The starting design is a 68-residue minibinder that lays its second and third helices against MraZ, a bacterial transcriptional regulator.

Target sequence: MALFQGGSTIAVDDKGRVIIPMRLRTSLGERFTMTRGFDGCVFVFTTERWNELAQKFEQGATFDPRKIKLQRFLFSAAAEVTTDNQGRVAIPQDLREWANIEPNSEVVIMGCANRVEIWAKHQFDKQMDEALSNGVELMQYASEIGI

Starting design: SPTPEETRAEVAEKKAELLEVIADPSHKHYELARLAYEVVSRMADEDGNVYGANFLAEAVLKYIKKKQ

A model of the two together, with the target as the first chain:
């Protein structure tokens, strides 16, 4: 099971491509899945993790409108993508539109334990400012859970 | 992409910056810097998570400097 950690600010080229940092790329492999992430980011899963998620939706066949909405949210935009030999990958246009990622802009590519996330840098900075406005509580929680 | 060793060096630099804030107990971000220093140190030294430690330290320092 891959563990993804850390973040980097990465340039988006004029064709919507980004270089995946090597430390994340080693565990992602050459082929992996991108989809819509919560709060306007892009979720990136290994093929193995994506298949596990898909199986959970199959196995829980009980009707639940929340599950159906989440399934549509995640699977309707899911795209398998492949890195080139330089570690570049094109972010699908519909996901760039979802995440407000413009050509020739910056993104933050970060590990979030069981997945990678791609954020437009300005949106990430806003999320981090909000989190650190209560930073003492955040750091206290980190210590409580053993971080 | 930076190596673990290069990243460890960056973490050490950022921890030193946090210590400068901690050196003044009247600093408005004293408590945040103090707690962040402890969390960053555990991440890097005990858990071996130098990339996560570096990312967190950078985020906290950016916040402290911006909200001066």
């Amino acid at each position: 099971m891959a563990l993804f950690q850390g973040g980097s600010t990465i340039a988006v080229d004029d064709k919507g491509r980004v270089i995946i940092p090597m430390r994340l790329r080693t565990s992602l492999g050459e082929r992996f899945t991108m989809t819509r992430g919560f709060d306007g980011c892009v979720f990136v899963f290994t093929t193995e993790r994506w298949n596990e998620l898909a199986q959970k939706f199959e196995q829980g066949a009980t009707f639940d409108p929340r599950k159906i909405k989440l399934q549509r949210f995640l699977f309707s935009a899911a795209a398998e993508v492949t890195t080139d030999n330089q570690g570049r990958v094109a972010i699908p246009q519909d996901l760039r539109e979802w995440a407000n990622i413009e050509p020739n802009s910056e993104v933050v590519i970060m590990g979030c334990a069981n997945r990678v996330e791609i954020w437009a840098k300005h949106q990430f900075d806003k999320q981090m400012d909000e989190a650190l406005s209560n930073g003492v509580e955040l750091m206290q929680y980190a210590s409580e859970i053993g971080i | 992409s930076p190596t673990p060793e290069e990243t460890r060096a960056e973490v050490a630099e950022k921890k030193a910056e946090l210590l400068e804030v901690i050196a003044d107990p009247s600093h408005k971000h004293y408590e945040l810097a103090r707690l962040a220093y402890e969390v960053v140190s555990r991440m890097a030294d005990e858990d071996g998570n130098v990339y996560g430690a570096n990312f967190l330290a950078e985020a906290v320092l950016k916040y402290i400097k911006k909200k001066q």

On the binder's helix 2, Leu35 and Val39 cover a hydrophobic patch around target Met139, while Arg42 reaches target Ile147. On helix 3, Phe55 lies against target Gly6, Gly7, Val108 and Phe124, Tyr63 meets target Leu132 and Ser133, and Lys66 forms a salt bridge with target Asp129.

All structures and binding effects here are computed, and none has been measured. Each mutant is made from the best binder so far, called the template, and compared with it.

## V60W

Binder Val60, on helix 3, just grazes target Leu132 and Met139. What does tryptophan do here?

V60W is predicted to impair binding, so the template keeps valine. The mutant cannot be placed reliably on the target, perhaps because the indole ring needs more room than this site offers.

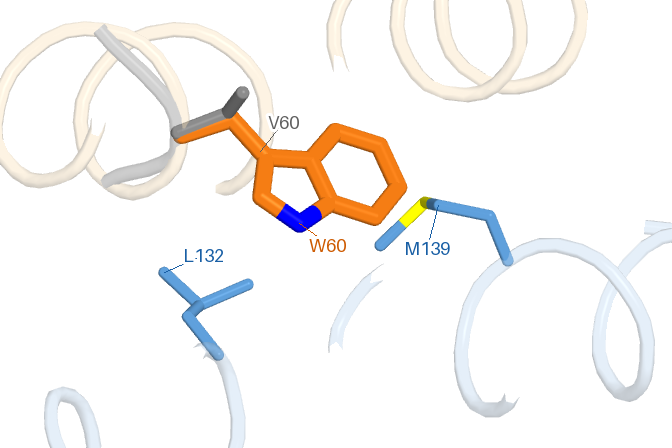
V60W overlaid on the template's pose near target Leu132 and Met139, with the old side chain gray, the new one orange and target residues blue. The close-ups each come from a single predicted structure, whose polar contacts are dashed; the text counts only contacts that most of the models share.

## K67H

Lys67, in the binder's tail, has no lasting contact with the target. Does changing it to histidine matter?

Predicted affinity is higher, and K67H joins the template. His67 hydrogen-bonds to target Asp129, already the partner of binder Lys66, which probably helps secure the end of helix 3.

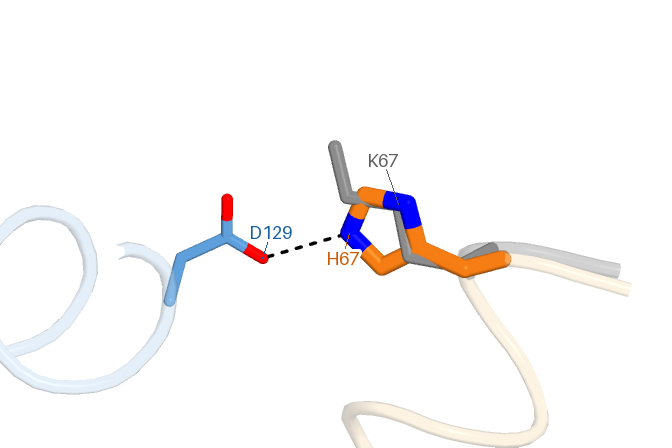
K67H beside target Asp129.

## V39P and Y51L

Binder Val39 touches target Met139, Ala142 and Ile147, and binder Tyr51 rests against target Gln5 and Arg23. What follows when they become proline and leucine, respectively?

This mutant is expected to be a far weaker binder, and neither mutation is kept. No dependable bound arrangement emerges. Proline lacks a backbone NH and may distort helix 2, but its effect cannot be separated from that of Y51L.

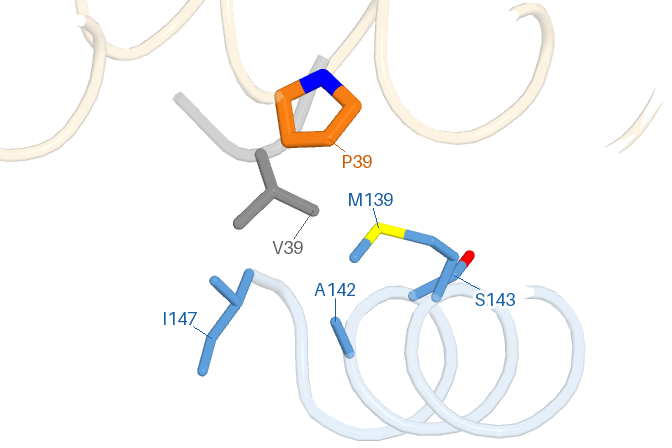
V39P with target Met139, Ala142, Ser143 and Ile147.

## N49D

Asn49, in the loop between binder helices 2 and 3, leans on target Gln5. How does aspartate, similar in shape but negatively charged, compare?

Predicted binding is weaker, and Asn49 stays. Asp49 still touches target Gln5, while binder Val39 loses contact with target Ile147. The new charge may be awkward near binder Asp47, though the contacts do not establish a cause.

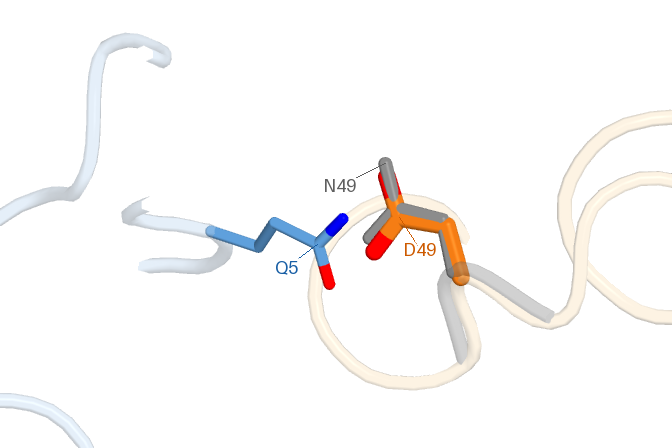
N49D next to target Gln5.

## G52N

Gly52, early in the binder's helix 3, makes only glancing contact with target Gln5 and Gly6. What if it gains an asparagine side chain?

G52N is expected to hurt and is dropped. Asn52 and the backbone of binder Gly48 hydrogen-bond to target Gln5, and binder Arg42 bonds to target Ser143. However, binder Asn49 parts from target Gln5, and binder Phe55 from target Gly6. The lost close fit seems to outweigh the added hydrogen bonds.

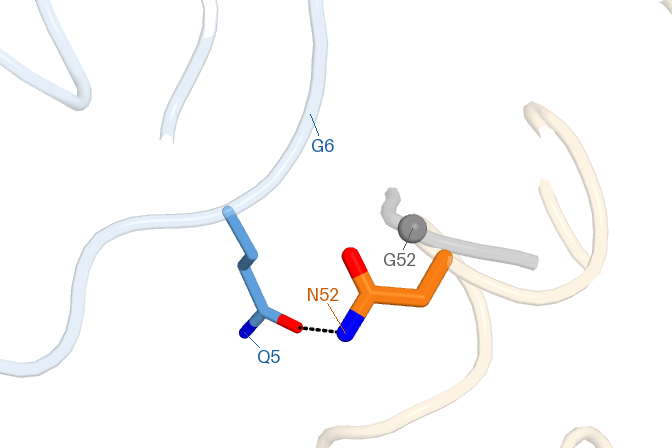
G52N with target Gln5 and Gly6.

## Y51F

Binder Tyr51 lies against target Gln5 and Arg23. What happens when phenylalanine replaces it, removing the hydroxyl?

Predicted affinity is about the same, so tyrosine remains. Phe51 keeps the contact with target Arg23 but not Gln5, and binder Val39 slips off target Ile147. The hydroxyl apparently contributes little.

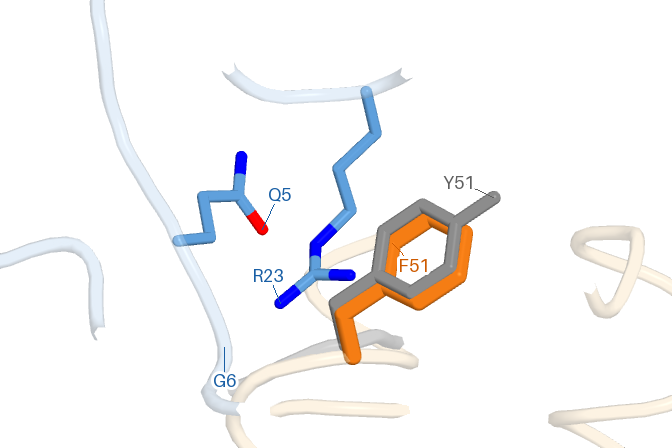
Y51F among target Gln5, Gly6 and Arg23.

## D47H

Asp47, at the end of the binder's helix 2, has no consistent partner on the target. How does histidine fare?

D47H is predicted to improve binding and is carried forward. His47 hydrogen-bonds to the backbone of target Gly146, although binder Val39 loses target Ile147. The new bond is a likely source of the gain, and shedding a negative charge near the target's C-terminus may also help.

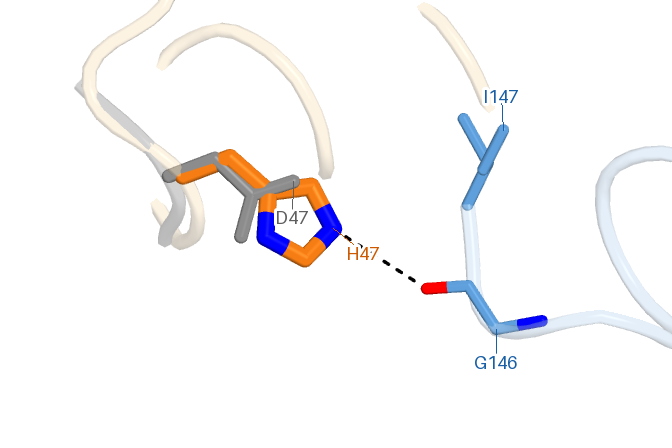
D47H near target Gly146 and Ile147.

## F55I

In this template, binder Phe55 contacts target Gly6, Gly7, Met110 and Phe124. What is the effect of isoleucine, another hydrophobic residue?

Predicted binding is much weaker, and Phe55 is retained. The mutant has no well-defined position on the target. A flat ring can lie close over glycine backbone while meeting another aromatic ring, which the shorter, branched isoleucine probably cannot do.

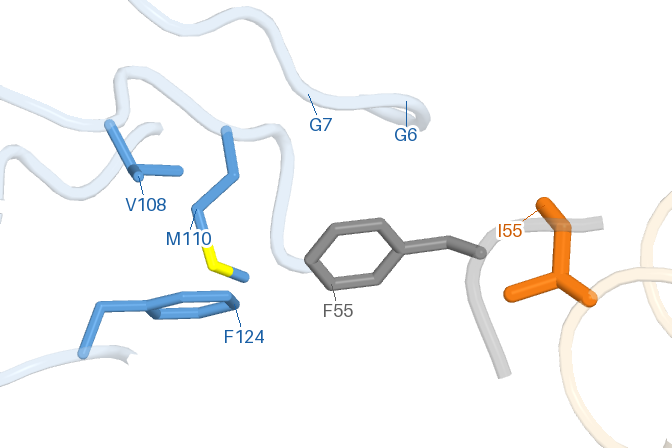
F55I with target Gly6, Gly7, Val108, Met110 and Phe124.

## N49D alongside His47

Binder Asn49 still touches target Gln5, but the template now carries His47. What does N49D do in this setting?

Predicted binding is essentially unchanged, and the mutation is not adopted. Asp49 keeps the contact with target Gln5 and adds a hydrogen bond to it. The earlier penalty may have disappeared because binder position 47 is no longer negative.

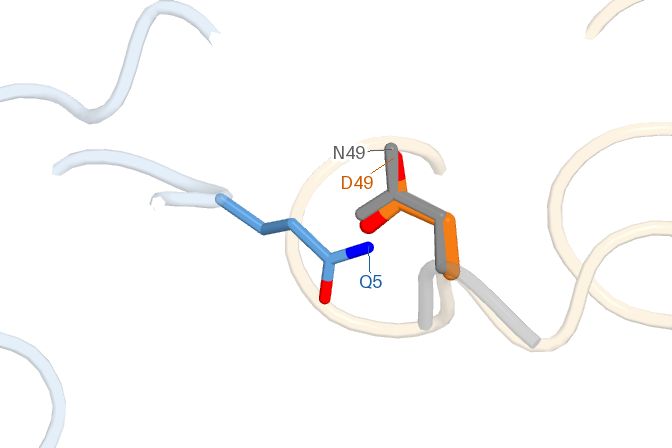
N49D and target Gln5.

## A59N

Ala59, midway along the binder's helix 3, sits against target Met128. How does a larger, polar asparagine compare?

The mutant is expected to be a stronger binder and becomes the template. Asn59 reaches target Phe124 as well as Met128. No hydrogen bond to the target appears, so the benefit probably comes from filling space.

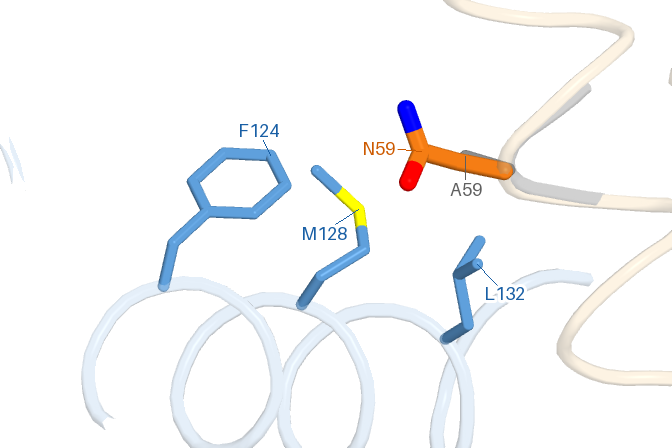
A59N among target Phe124, Met128 and Leu132.

## S1D

Ser1, at the binder's N-terminus, hydrogen-bonds to the backbone of target Met22. Does aspartate make a difference?

S1D leaves predicted affinity roughly where it was, and serine stays. Asp1 touches target Pro21 and Met22 and bonds to the backbone of Met22 and Arg23. Extra contacts may be worth little at a chain end, which is usually mobile and exposed to water.

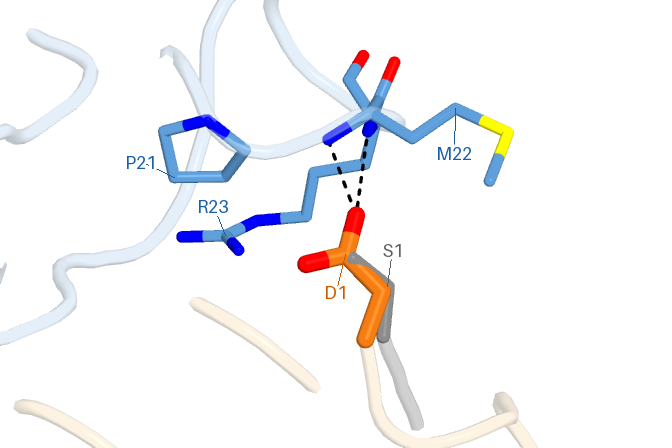
S1D beside target Pro21, Met22 and Arg23.

## A36S and N49V

Binder Ala36, on helix 2, rests on target Met139, and binder Asn49 on target Gln5. What comes of serine at 36 together with valine at 49?

The pair is expected to help, and both mutations enter the template. Ser36 only brushes target Met139. Val49 stays against target Gln5, which now hydrogen-bonds to the backbone of binder Val50, Tyr51 and Gly52. Valine may settle the loop into a shape that suits these bonds, but neither mutation is tested alone, so the credit belongs to the pair.

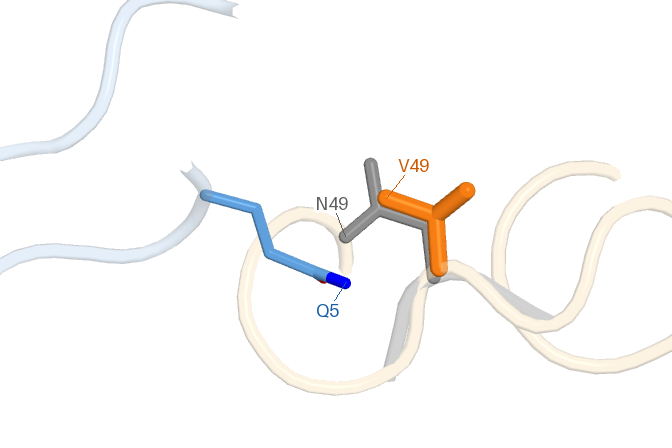
N49V with target Gln5.

## S36W

Binder Ser36 makes only light contact with target Met139. How does tryptophan behave in its place?

Predicted affinity is far lower, so the template keeps serine. Trp36 meets target Leu132 and Leu138, but binder Val39 loses target Ala142, and binder Arg42 loses its bond to target Ser143 and its packing against Ile147. The bulky ring probably props helix 2 away from the target.

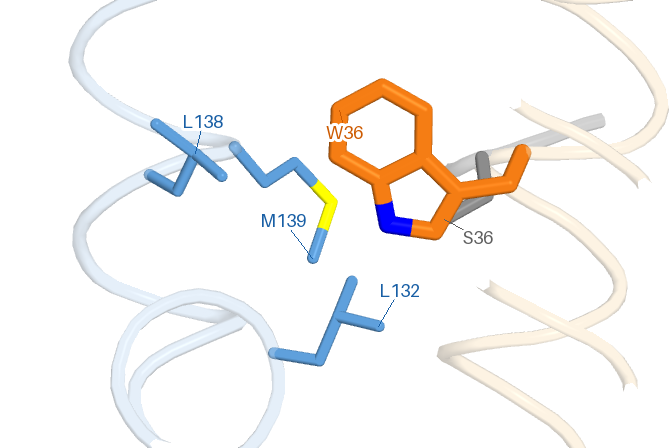
S36W among target Leu132, Leu138 and Met139.

## Y63N

Tyr63, on the binder's helix 3, spans target Asp129, Leu132 and Ser133. What happens with asparagine here?

Y63N is predicted to impair binding and is set aside. Asn63 hydrogen-bonds to target Asp129 and still touches Leu132, but no longer reaches Ser133. Binder Val60 also loses target Leu132. The new bond seems a poor exchange for the ring's broad surface.

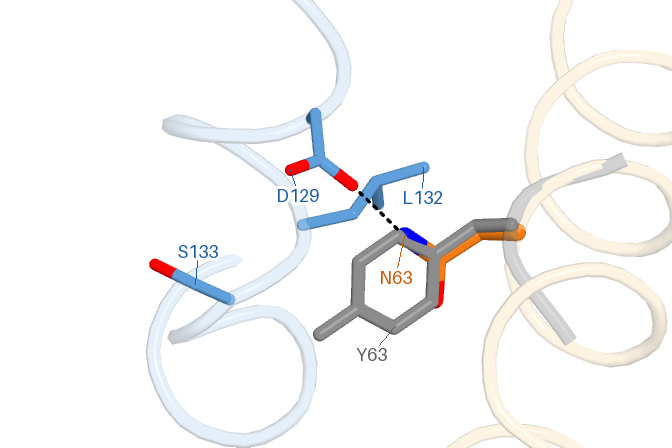
Y63N with target Asp129, Leu132 and Ser133.

## S36M

Binder Ser36 still skims target Met139. What about methionine, which is slimmer and more flexible than tryptophan?

This mutant is expected to be a much weaker binder, and Ser36 stays. Met36 presses against target Met139, but binder Leu56 loses that same partner. Binder Val39 and Arg42 again lose target Ala142 and Ser143, respectively. Together with S36W, this suggests that the site has room only for a small residue.

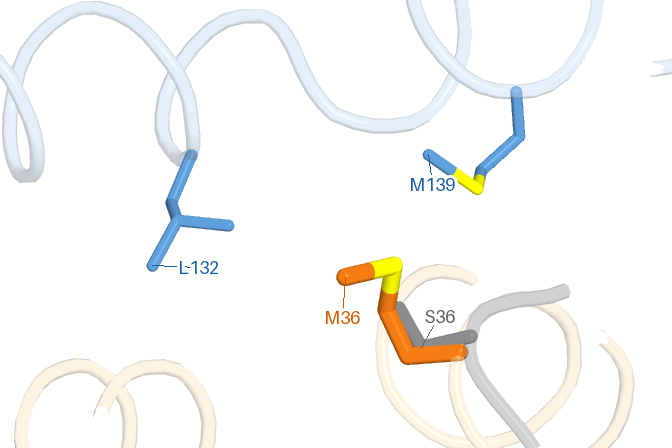
S36M near target Leu132 and Met139.

## S36V and F55S

Binder Ser36 lightly touches target Met139, while binder Phe55 covers target Gly6, Gly7, Met110 and Phe124. How do valine at 36 and serine at 55 fare together?

Predicted binding is far weaker, and the template is unchanged. The modelled complex is too uncertain to show new contacts. Given the F55I result, losing the ring is a plausible cause, though valine may add crowding of its own.

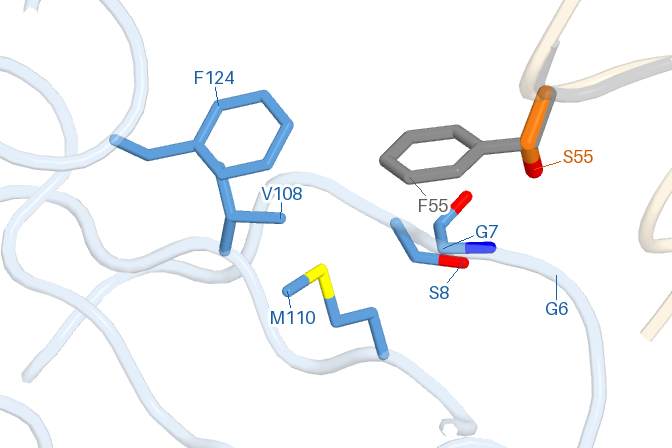
F55S overlaid on the template's pose, with target Gly6, Gly7, Ser8, Val108, Met110 and Phe124.

## What MraZ wants from a binder

The best design of the series carries A36S, D47H, N49V, A59N and K67H. Its predicted binding is far stronger than that of the starting design, and its interface is modelled with confidence.

Final design: SPTPEETRAEVAEKKAELLEVIADPSHKHYELARLSYEVVSRMADEHGVVYGANFLAENVLKYIKKHQ

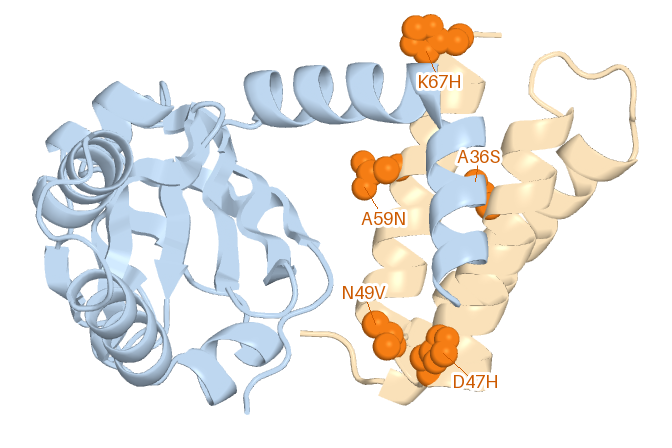
The whole final complex, with the target pale blue, the binder pale orange and the side chains that differ from the start as orange spheres.

The predictions favor a close-fitting, largely hydrophobic core. Binder Leu35, Val39 and Leu56 surround target Met139. Helix 3 does best with aromatic rings at 55, over target Gly6, Gly7, Met110 and Phe124, and at 63, across target Asp129, Leu132 and Ser133. Between them, asparagine is preferred to alanine at 59.

Around this core, they favor polar links: binder Lys66 and His67 to target Asp129, binder His47 to the backbone of target Gly146, and binder Arg42 to target Ser143 and Ile147. They also favor binder Val49 paired with Ser36, a combination in which the backbone of helix 3 bonds to target Gln5.

The binder changes they disfavor are large side chains at 36 or 60, asparagine in place of Gly52, loss of the ring at 55 or 63, and probably proline within helix 2. An added hydrogen bond is not expected to help by default, particularly when it disturbs the fit of the rings on helix 3.